The target was the Down syndrome cell adhesion molecule-like protein of Trichonephila clavata.

Target sequence: MAVSWFALSMILFTPSLSLNDVPQIGPFNFPGNIDVGMRASVQCAVMTGEPPFQFSWFKDGHKLADPHGISIGNFGDFISNLIISKVDANSNGNYTCKVSNSAGFDERSAVLSVKGVY

Starting binder sequence: DNFFDEFYRDNPDFVDEFLAADSLDEKDALAEAYLDDPDSYRYFADLLERNFGARFGERRIRILFYVFMLELDQPGEPDVELFREMVQFLIAN

In silico complex, binder last:
Amino acid sequence: MAVSWFALSMILFTPSLSLNDVPQIGPFNFPGNIDVGMRASVQCAVMTGEPPFQFSWFKDGHKLADPHGISIGNFGDFISNLIISKVDANSNGNYTCKVSNSAGFDERSAVLSVKGVY
Amino acid sequence: DNFFDEFYRDNPDFVDEFLAADSLDEKDALAEAYLDDPDSYRYFADLLERNFGARFGERRIRILFYVFMLELDQPGEPDVELFREMVQFLIAN
């Protein structure tokens, strides 16, 4: 994180904002060395903040609304899991998880690069 | 051997059942049932303490266990360093 913790934690916006309640997404990456035809998944885990959470997934800035070959599901109250059953050239891209609650939101992105596609 | 190997060695029947489950909903129910058993809960909390020197409240234990099990469920080897980074994130916050 390049953002200064003291600048982010400056109580200038408290009491109207509780930073402890705003979601924070944990480390978020695809596995390395993913070849065509392999399964790939990534977990969007909310590490802090108060439920309920709303999860949204984006690929290259476009919301994933009814994606072919991609499964999105919840695992408990704190995790959204994105699974690509068989990666191909169309799987390459920048995937973003956005999580929100009544206090705010957080976003994290991970790039999927499939080996062996031209 | 890493802490994923340690967990599997000590919980082989549970891990086999979790990996064999066909849906995320079934896996979710299995993970929840594991943590609802006090001895199992204590085992995982102790595993975290042994490997990271930290104890967490119930919410954080559940988050970490779900991440742990989903990482175990990935094809190939679990990403030990990613999980370590997640634990350190919680210690720092």
């Amino acid at each position: 994180m390049a953002v200064s913790w003291f600048a982010l934690s400056m109580i200038l916006f408290t009491p109207s904002l509780s930073l402890n309640d705003v979601p924070q997404i944990g480390p978020f990456n695809f596995p390395g060395n993913i070849d065509v035809g392999m399964r790939a998944s990534v977990q969007c885990a909310v590490m802090t903040g108060e439920p309920p959470f709303q999860f949204s997934w984006f690929k290259d800035g476009h919301k994933l609304a009814d994606p072919h070959g991609i499964s999105i599901g919840n695992f408990g109250d704190f995790i959204s899991n994105l699974i690509i059953s068989k990666v191909d050239a169309n799987s390459n891209g920048n995937y973003t998880c956005k999580v929100s609650n009544s206090a705010g939101f957080d976003e994290r992105s991970a790039v999927l690069s499939v080996k062996g596609v031209y | 051997d890493n802490f994923f190997d340690e967990f599997y060695r000590d919980n082989p029947d549970f891990v086999d059942e979790f990996l064999a489950a066909d849906s995320l909903d079934e896996k979710d129910a299995l993970a929840e049932a594991y943590l609802d058993d006090p001895d199992s809960y204590r085992y995982f909390a102790d595993l975290l303490e042994r490997n990271f020197g930290a104890r967490f409240g119930e919410r954080r234990i559940r988050i970490l266990f779900y991440v742990f099990m989903l990482e175990l469920d990935q094809p190939g080897e679990p990403d030990v360093e990613l999980f370590r980074e997640m634990v350190q994130f919680l210690i720092a916050n």

Every structure and every effect on binding described here is a computed prediction, and none was measured.

The first mutant was I63→M, in the binder's fifth helix, where the isoleucine had rested against the target's M47 and F78. It was predicted to be a regression from the starting design, which remained the current lead. Methionine reached the same partners, and binder V67 gained contact with target I79, so the contacts did not explain the loss. A flexible chain may simply cost more to hold in place than a branched one.

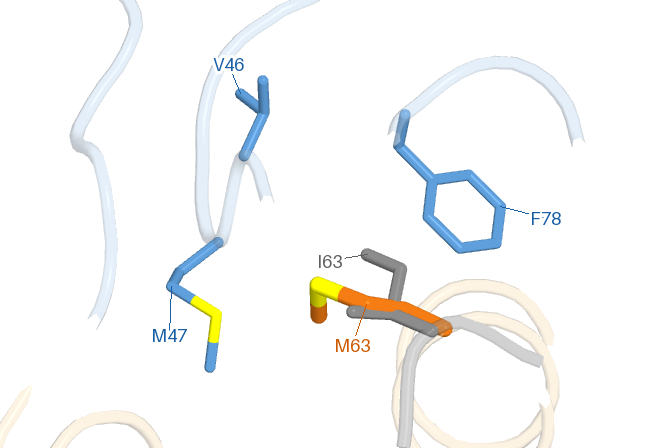
I63→M near target M47 and F78, with the old side chain gray, the new one orange and target residues blue. Here and below, any dashes link polar atoms that lie close in one sampled model; only those that persist from model to model count as bonds in the text.

D73→R reversed a charge in the same helix, where the aspartate had only grazed target R39. Predicted affinity stayed flat, and the mutation was not kept. The arginine made a hydrogen bond to target N81 but brought its positive charge close to R39, while binder A31 lost touch with target F75. These effects may have cancelled.

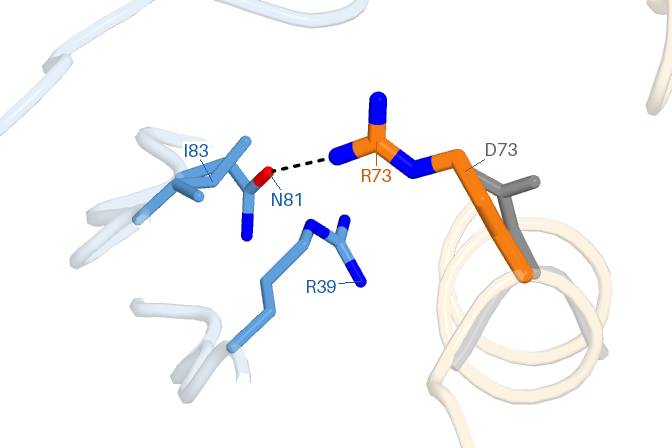
D73→R with target R39, N81 and I83.

V67→L lengthened a fifth-helix side chain that had scarcely reached target A45 and I79. Modelled binding showed a gain, and this mutant became the current lead. Leucine settled against both residues and also met target M47. Its extra carbon probably closed a gap over this nonpolar patch, burying surface that valine had been too short to cover.

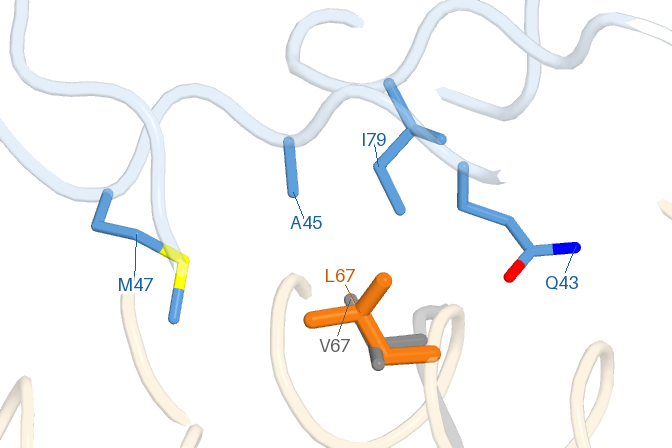
V67→L with target Q43, A45, M47 and I79.

R59→L replaced a fifth-helix arginine that had formed a salt bridge with target E50, hydrogen-bonded to the backbone of G49 and leaned on F78. The predicted outcome was a loss of affinity, so the current lead stood. Leucine kept only the F78 contact, although binder M86 gained one with target M47. A purely nonpolar side chain may be a poor neighbour for the charged and polar groups of this target loop.

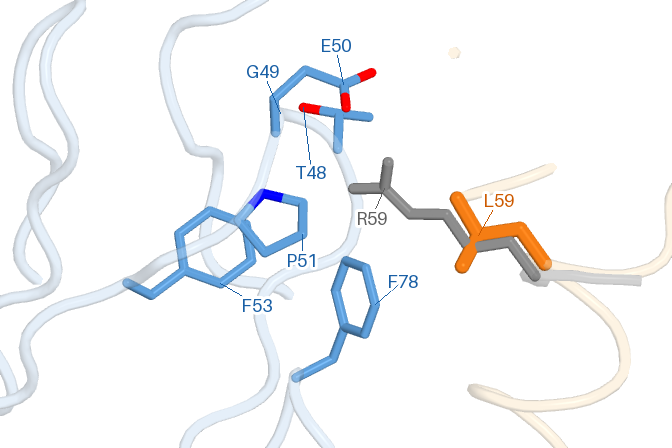
R59→L with target G49, E50 and F78.

M86→Q changed a residue of the sixth helix that had lain against target P27. It was predicted to improve on the current lead and was carried forward alongside V67→L. Glutamine touched both P27 and M47 and added a hydrogen bond to the P27 backbone. Nearby, binder L82 picked up target F28, while binder L67 and E85 let go of M47 and P27, respectively. The likely advantage was an amide that could satisfy a backbone group on a side chain of about methionine's length.

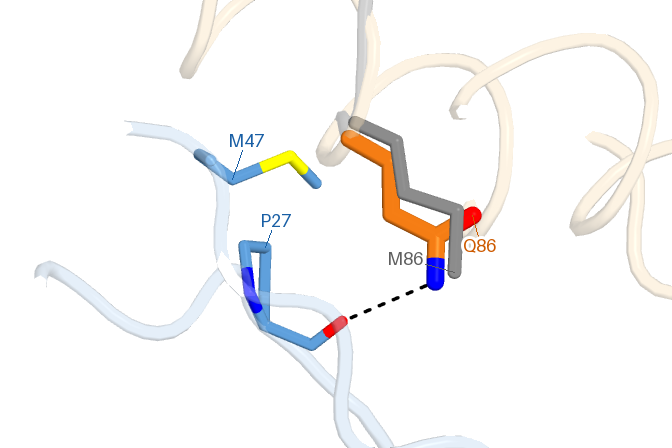
M86→Q with target P27 and M47.

Q86→F put an aromatic ring in place of that glutamine, with its hydrogen bond and its contacts to target P27 and M47. Predicted affinity went down, and glutamine stayed. The ring touched target G26, P27 and M47 but could not form the hydrogen bond, and contacts elsewhere were reshuffled, some gained and some lost. With both methionine and phenylalanine falling short of glutamine, the polar link seemed more valuable here than nonpolar bulk.

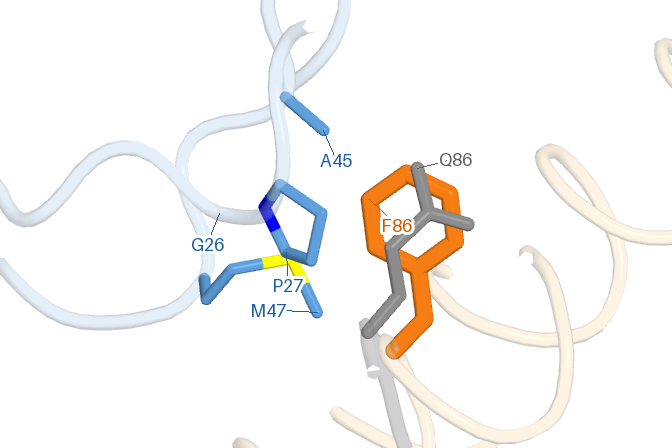
Q86→F with target G26, P27, A45 and M47.

R55→D reversed a charge in a binder loop, where the arginine had made no lasting contact with the target. Modelled binding was on a par with the current lead, which was retained. Aspartate found no steady partner either, so the position was presumably too far from the target for its charge to matter.

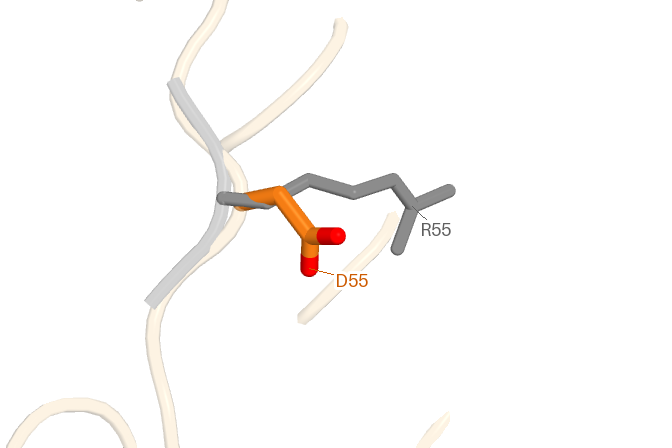
R55→D, with no target residue near enough to be drawn.

Y66→G removed a whole side chain from the fifth helix, where tyrosine had pressed against target F75, G76 and I79. The predicted outcome was a gain of affinity, and the mutation joined the current lead. Glycine only brushed F75 and I79, and binder K27 lost F75 as well, but binder L24 now reached target N81 and binder I63 met target M47. Glycine usually destabilizes a helix, so this result deserves attention. Perhaps the tyrosine had been crowding the interface, and its removal let neighbouring residues settle better. A side chain that touches the target is not necessarily helping.

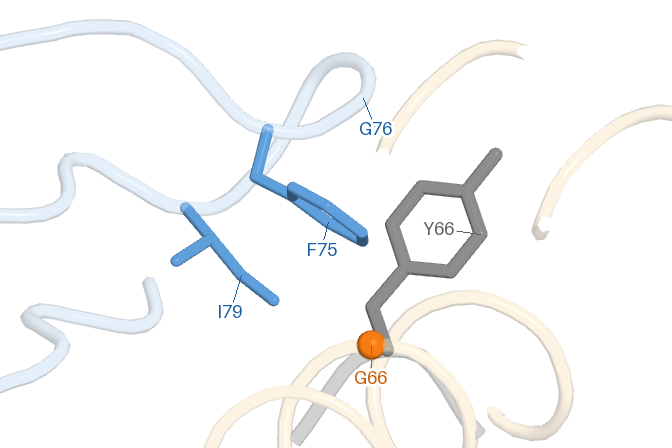
Y66→G with target F75, G76 and I79.

F89→M altered the sixth helix, where phenylalanine had covered the target's loop from Q24 to P27 as well as M47. The prediction was no change from the current lead, so phenylalanine stayed. Methionine held all of these except P27, which binder L82 took up, and binder L67 regained target M47. A long nonpolar side chain apparently served as well as a ring.

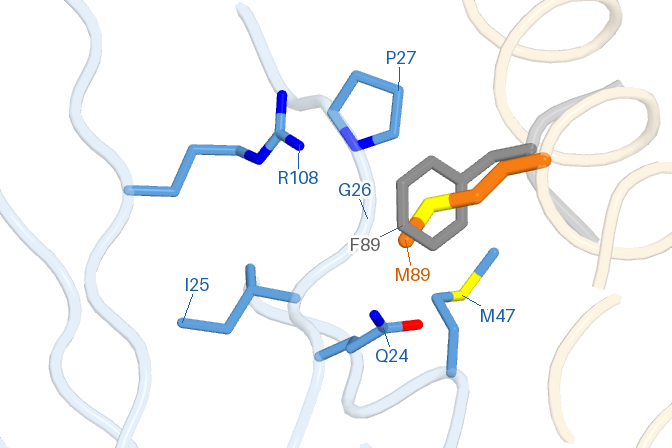
F89→M with target Q24, I25, G26, P27 and M47.

L24→T placed a smaller, polar residue in the third helix, where leucine had touched target G73, F75 and N81. Predicted affinity held level, and the mutation was set aside. Threonine kept G73 and F75 and hydrogen-bonded to N81, while binder I63 and F89 lost target M47 and I25, respectively. The new bond may have roughly repaid the lost nonpolar contact.

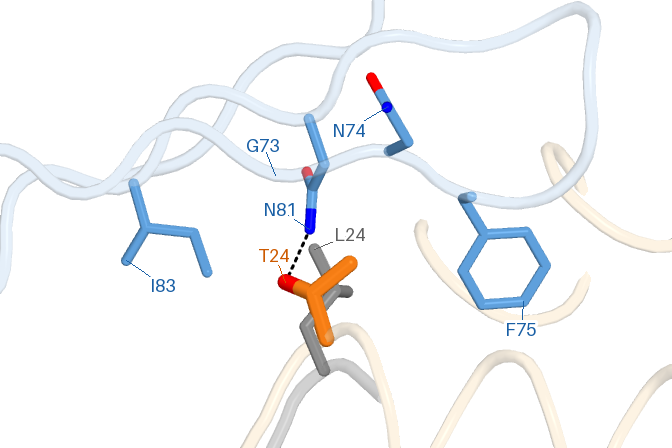
L24→T with target G73, F75 and N81.

D28→S shortened a third-helix residue that had sat against target F75 and hydrogen-bonded to the backbone of G76. In the model, binding matched the current lead, which went on unchanged. Serine preserved both interactions, and binder L24 added a contact with target N74. A hydroxyl could evidently stand in for the carboxylate, suggesting that the negative charge was dispensable.

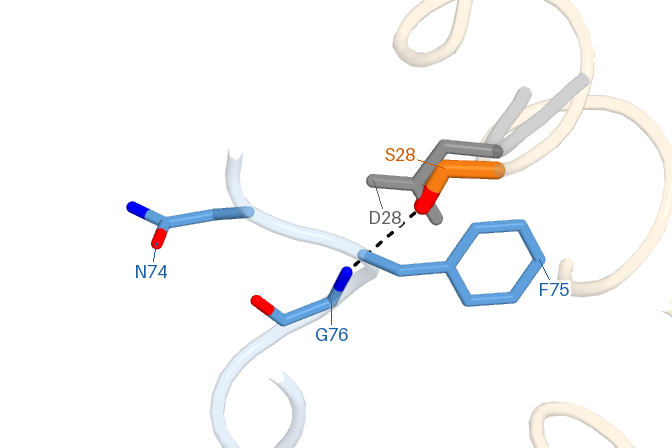
D28→S with target N74, F75 and G76.

R59→E reversed the charge at binder position 59. In the current lead the arginine still bonded to the target's G49 backbone and touched F78, but no longer showed the salt bridge to E50. The predicted outcome was no change in affinity, and arginine was retained. Glutamate kept only F78, and binder I63 lost target M47. Leucine had kept that same F78 contact yet fared worse, so the contacts alone did not account for the difference. The site may prefer a polar residue of either charge, or arginine may have had less to lose without its salt bridge.

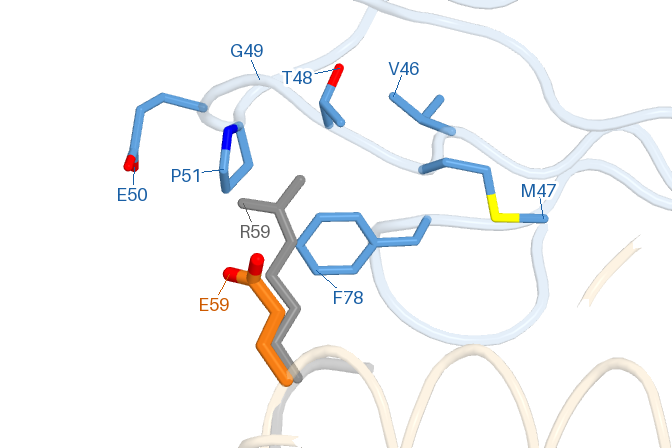
R59→E with target G49, E50 and F78.

L70→R introduced a charge into the fifth helix, where leucine had lain against target Q43 and F75. It was predicted to be a step back from the current lead and was dropped. Arginine kept Q43 but lost F75. Binder Q74 and I63 also loosened from target S41 and M47, respectively, although binder L24 reached target I83. A long, charged side chain probably could not replace the compact nonpolar cover that leucine gave the F75 ring.

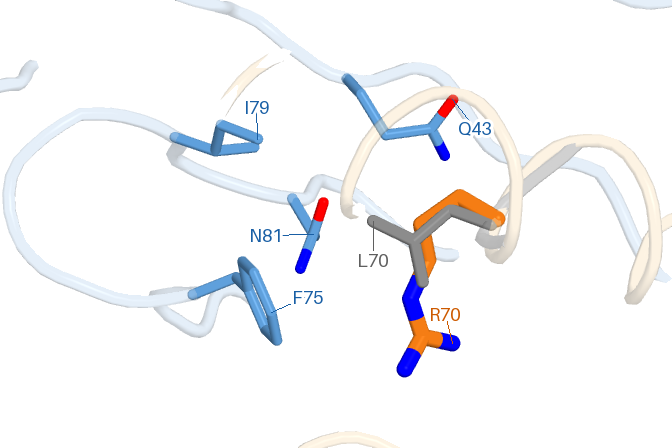
L70→R with target Q43, F75, I79 and N81.

Q74→N trimmed a binder loop residue that had rested on target S41 and hydrogen-bonded to both its side chain and its backbone. Predicted affinity was flat, so glutamine stayed. Asparagine maintained the hydrogen bonding without the snug side-chain contact, and binder F89 lost target I25. The amide group seemed to matter more than the length of its tether.

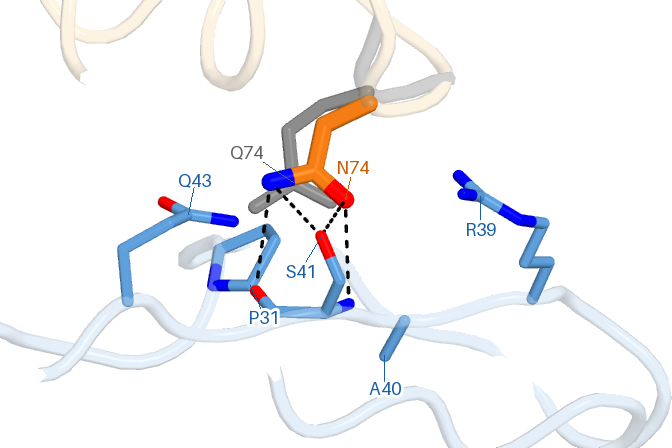
Q74→N with target R39, A40, S41 and Q43.

L24→R tried a long, charged residue in place of the third-helix leucine beside target G73, F75 and N81. Modelled binding came out even with the current lead, and the mutation was not adopted. Arginine left F75 but lay along target I72, G73 and N81 and hydrogen-bonded to S71 and N81. Binder K27 and P75 also gained target F75 and M38, respectively. As with threonine, new polar contacts brought no net benefit, perhaps because water competes well for such partners at the edge of an interface.

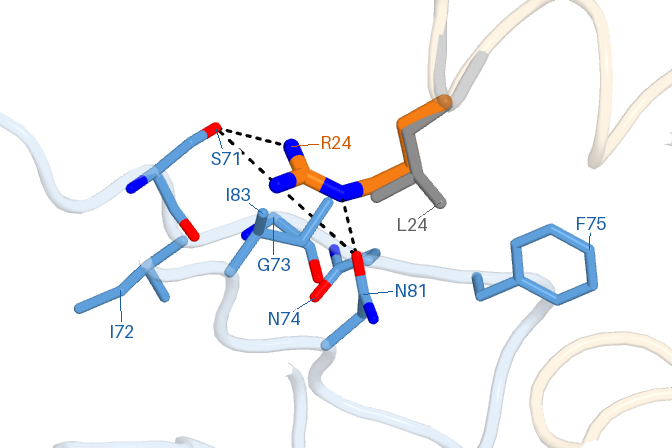
L24→R with target S71, I72, G73, F75 and N81.

D28→R reversed the charge of the third-helix aspartate that had touched target F75 and bonded to the G76 backbone. The predicted outcome was unchanged affinity, leaving the current lead in place. Arginine lay against F75 and G76 without the hydrogen bond, and binder I63 lost target M47. Taken with the serine mutant, this suggested that neither the charge nor the bond was essential, provided something still bordered F75.

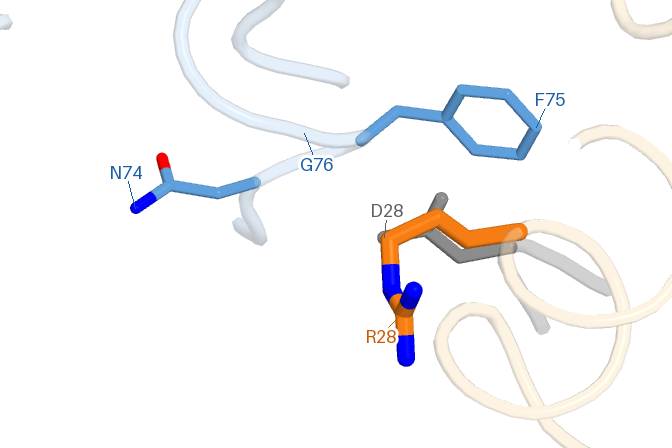
D28→R with target N74, F75 and G76.

L67→F enlarged the fifth-helix leucine, which in the current lead contacted target Q43, A45 and I79. The prediction was a regression, and leucine was kept. Phenylalanine held Q43 and A45 but traded I79 for M47, while binder F89 lost target I25. The flat, rigid ring was probably too large or the wrong shape for the space leucine had filled.

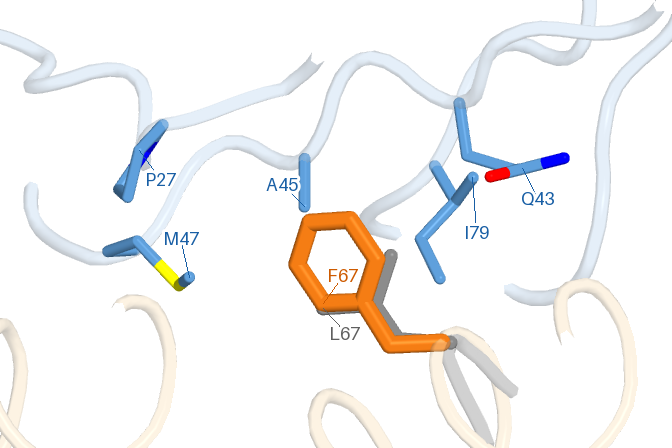
L67→F with target Q43, A45, M47 and I79.

L67→A shrank the same leucine, nestled against target Q43, A45 and I79, to a methyl group. Predicted affinity fell sharply, and the current lead stood. Alanine lost all of that side-chain contact, leaving only a backbone hydrogen bond with Q43. Binder L82 gained target P27, and binder F89 lost target I25. The mutation probably left a cavity in the interface. Since alanine, valine and phenylalanine all did worse than leucine, this site appeared to demand a close fit in both size and shape.

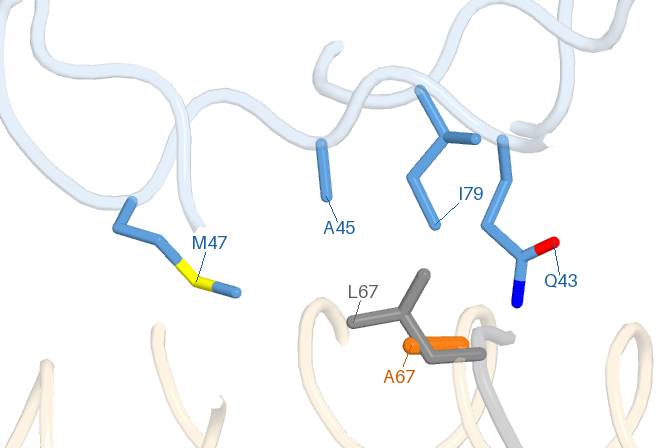
L67→A with target Q43, A45, M47 and I79.

The best design overall combined V67→L, M86→Q and Y66→G. It was predicted to bind far better than the starting design, and its interface was modelled with confidence.

Final binder sequence: DNFFDEFYRDNPDFVDEFLAADSLDEKDALAEAYLDDPDSYRYFADLLERNFGARFGERRIRILFGLFMLELDQPGEPDVELFREQVQFLIAN

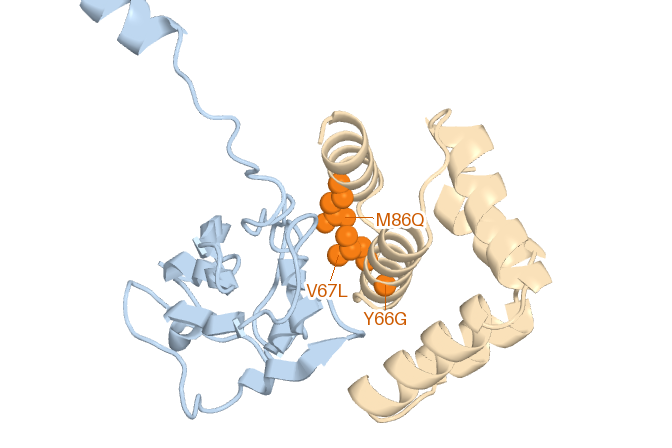
The final complex, with the target pale blue, the binder pale orange and the side chains that differ from the start as orange spheres.

The predictions favored a binder that covered the target's nonpolar A45, M47, F75, F78 and I79 with well-fitted aliphatic side chains. Leucine at binder position 67 mattered most clearly, supported by isoleucine at 63 and leucine at 70. At binder position 86 they favored glutamine, able to hydrogen-bond to the target's P27 backbone, and at 66 they preferred glycine to tyrosine. Binder position 89 accepted either large nonpolar residue tried over the target's Q24 to P27 loop, and 74 accepted either amide beside target S41. Binder positions 24, 28, 55 and 73 tolerated changes of charge without predicted benefit. The choices to avoid, on these predictions, were a small or aromatic residue at binder position 67, methionine at 63, arginine at 70, phenylalanine at 86 and leucine in place of the charged residue at 59.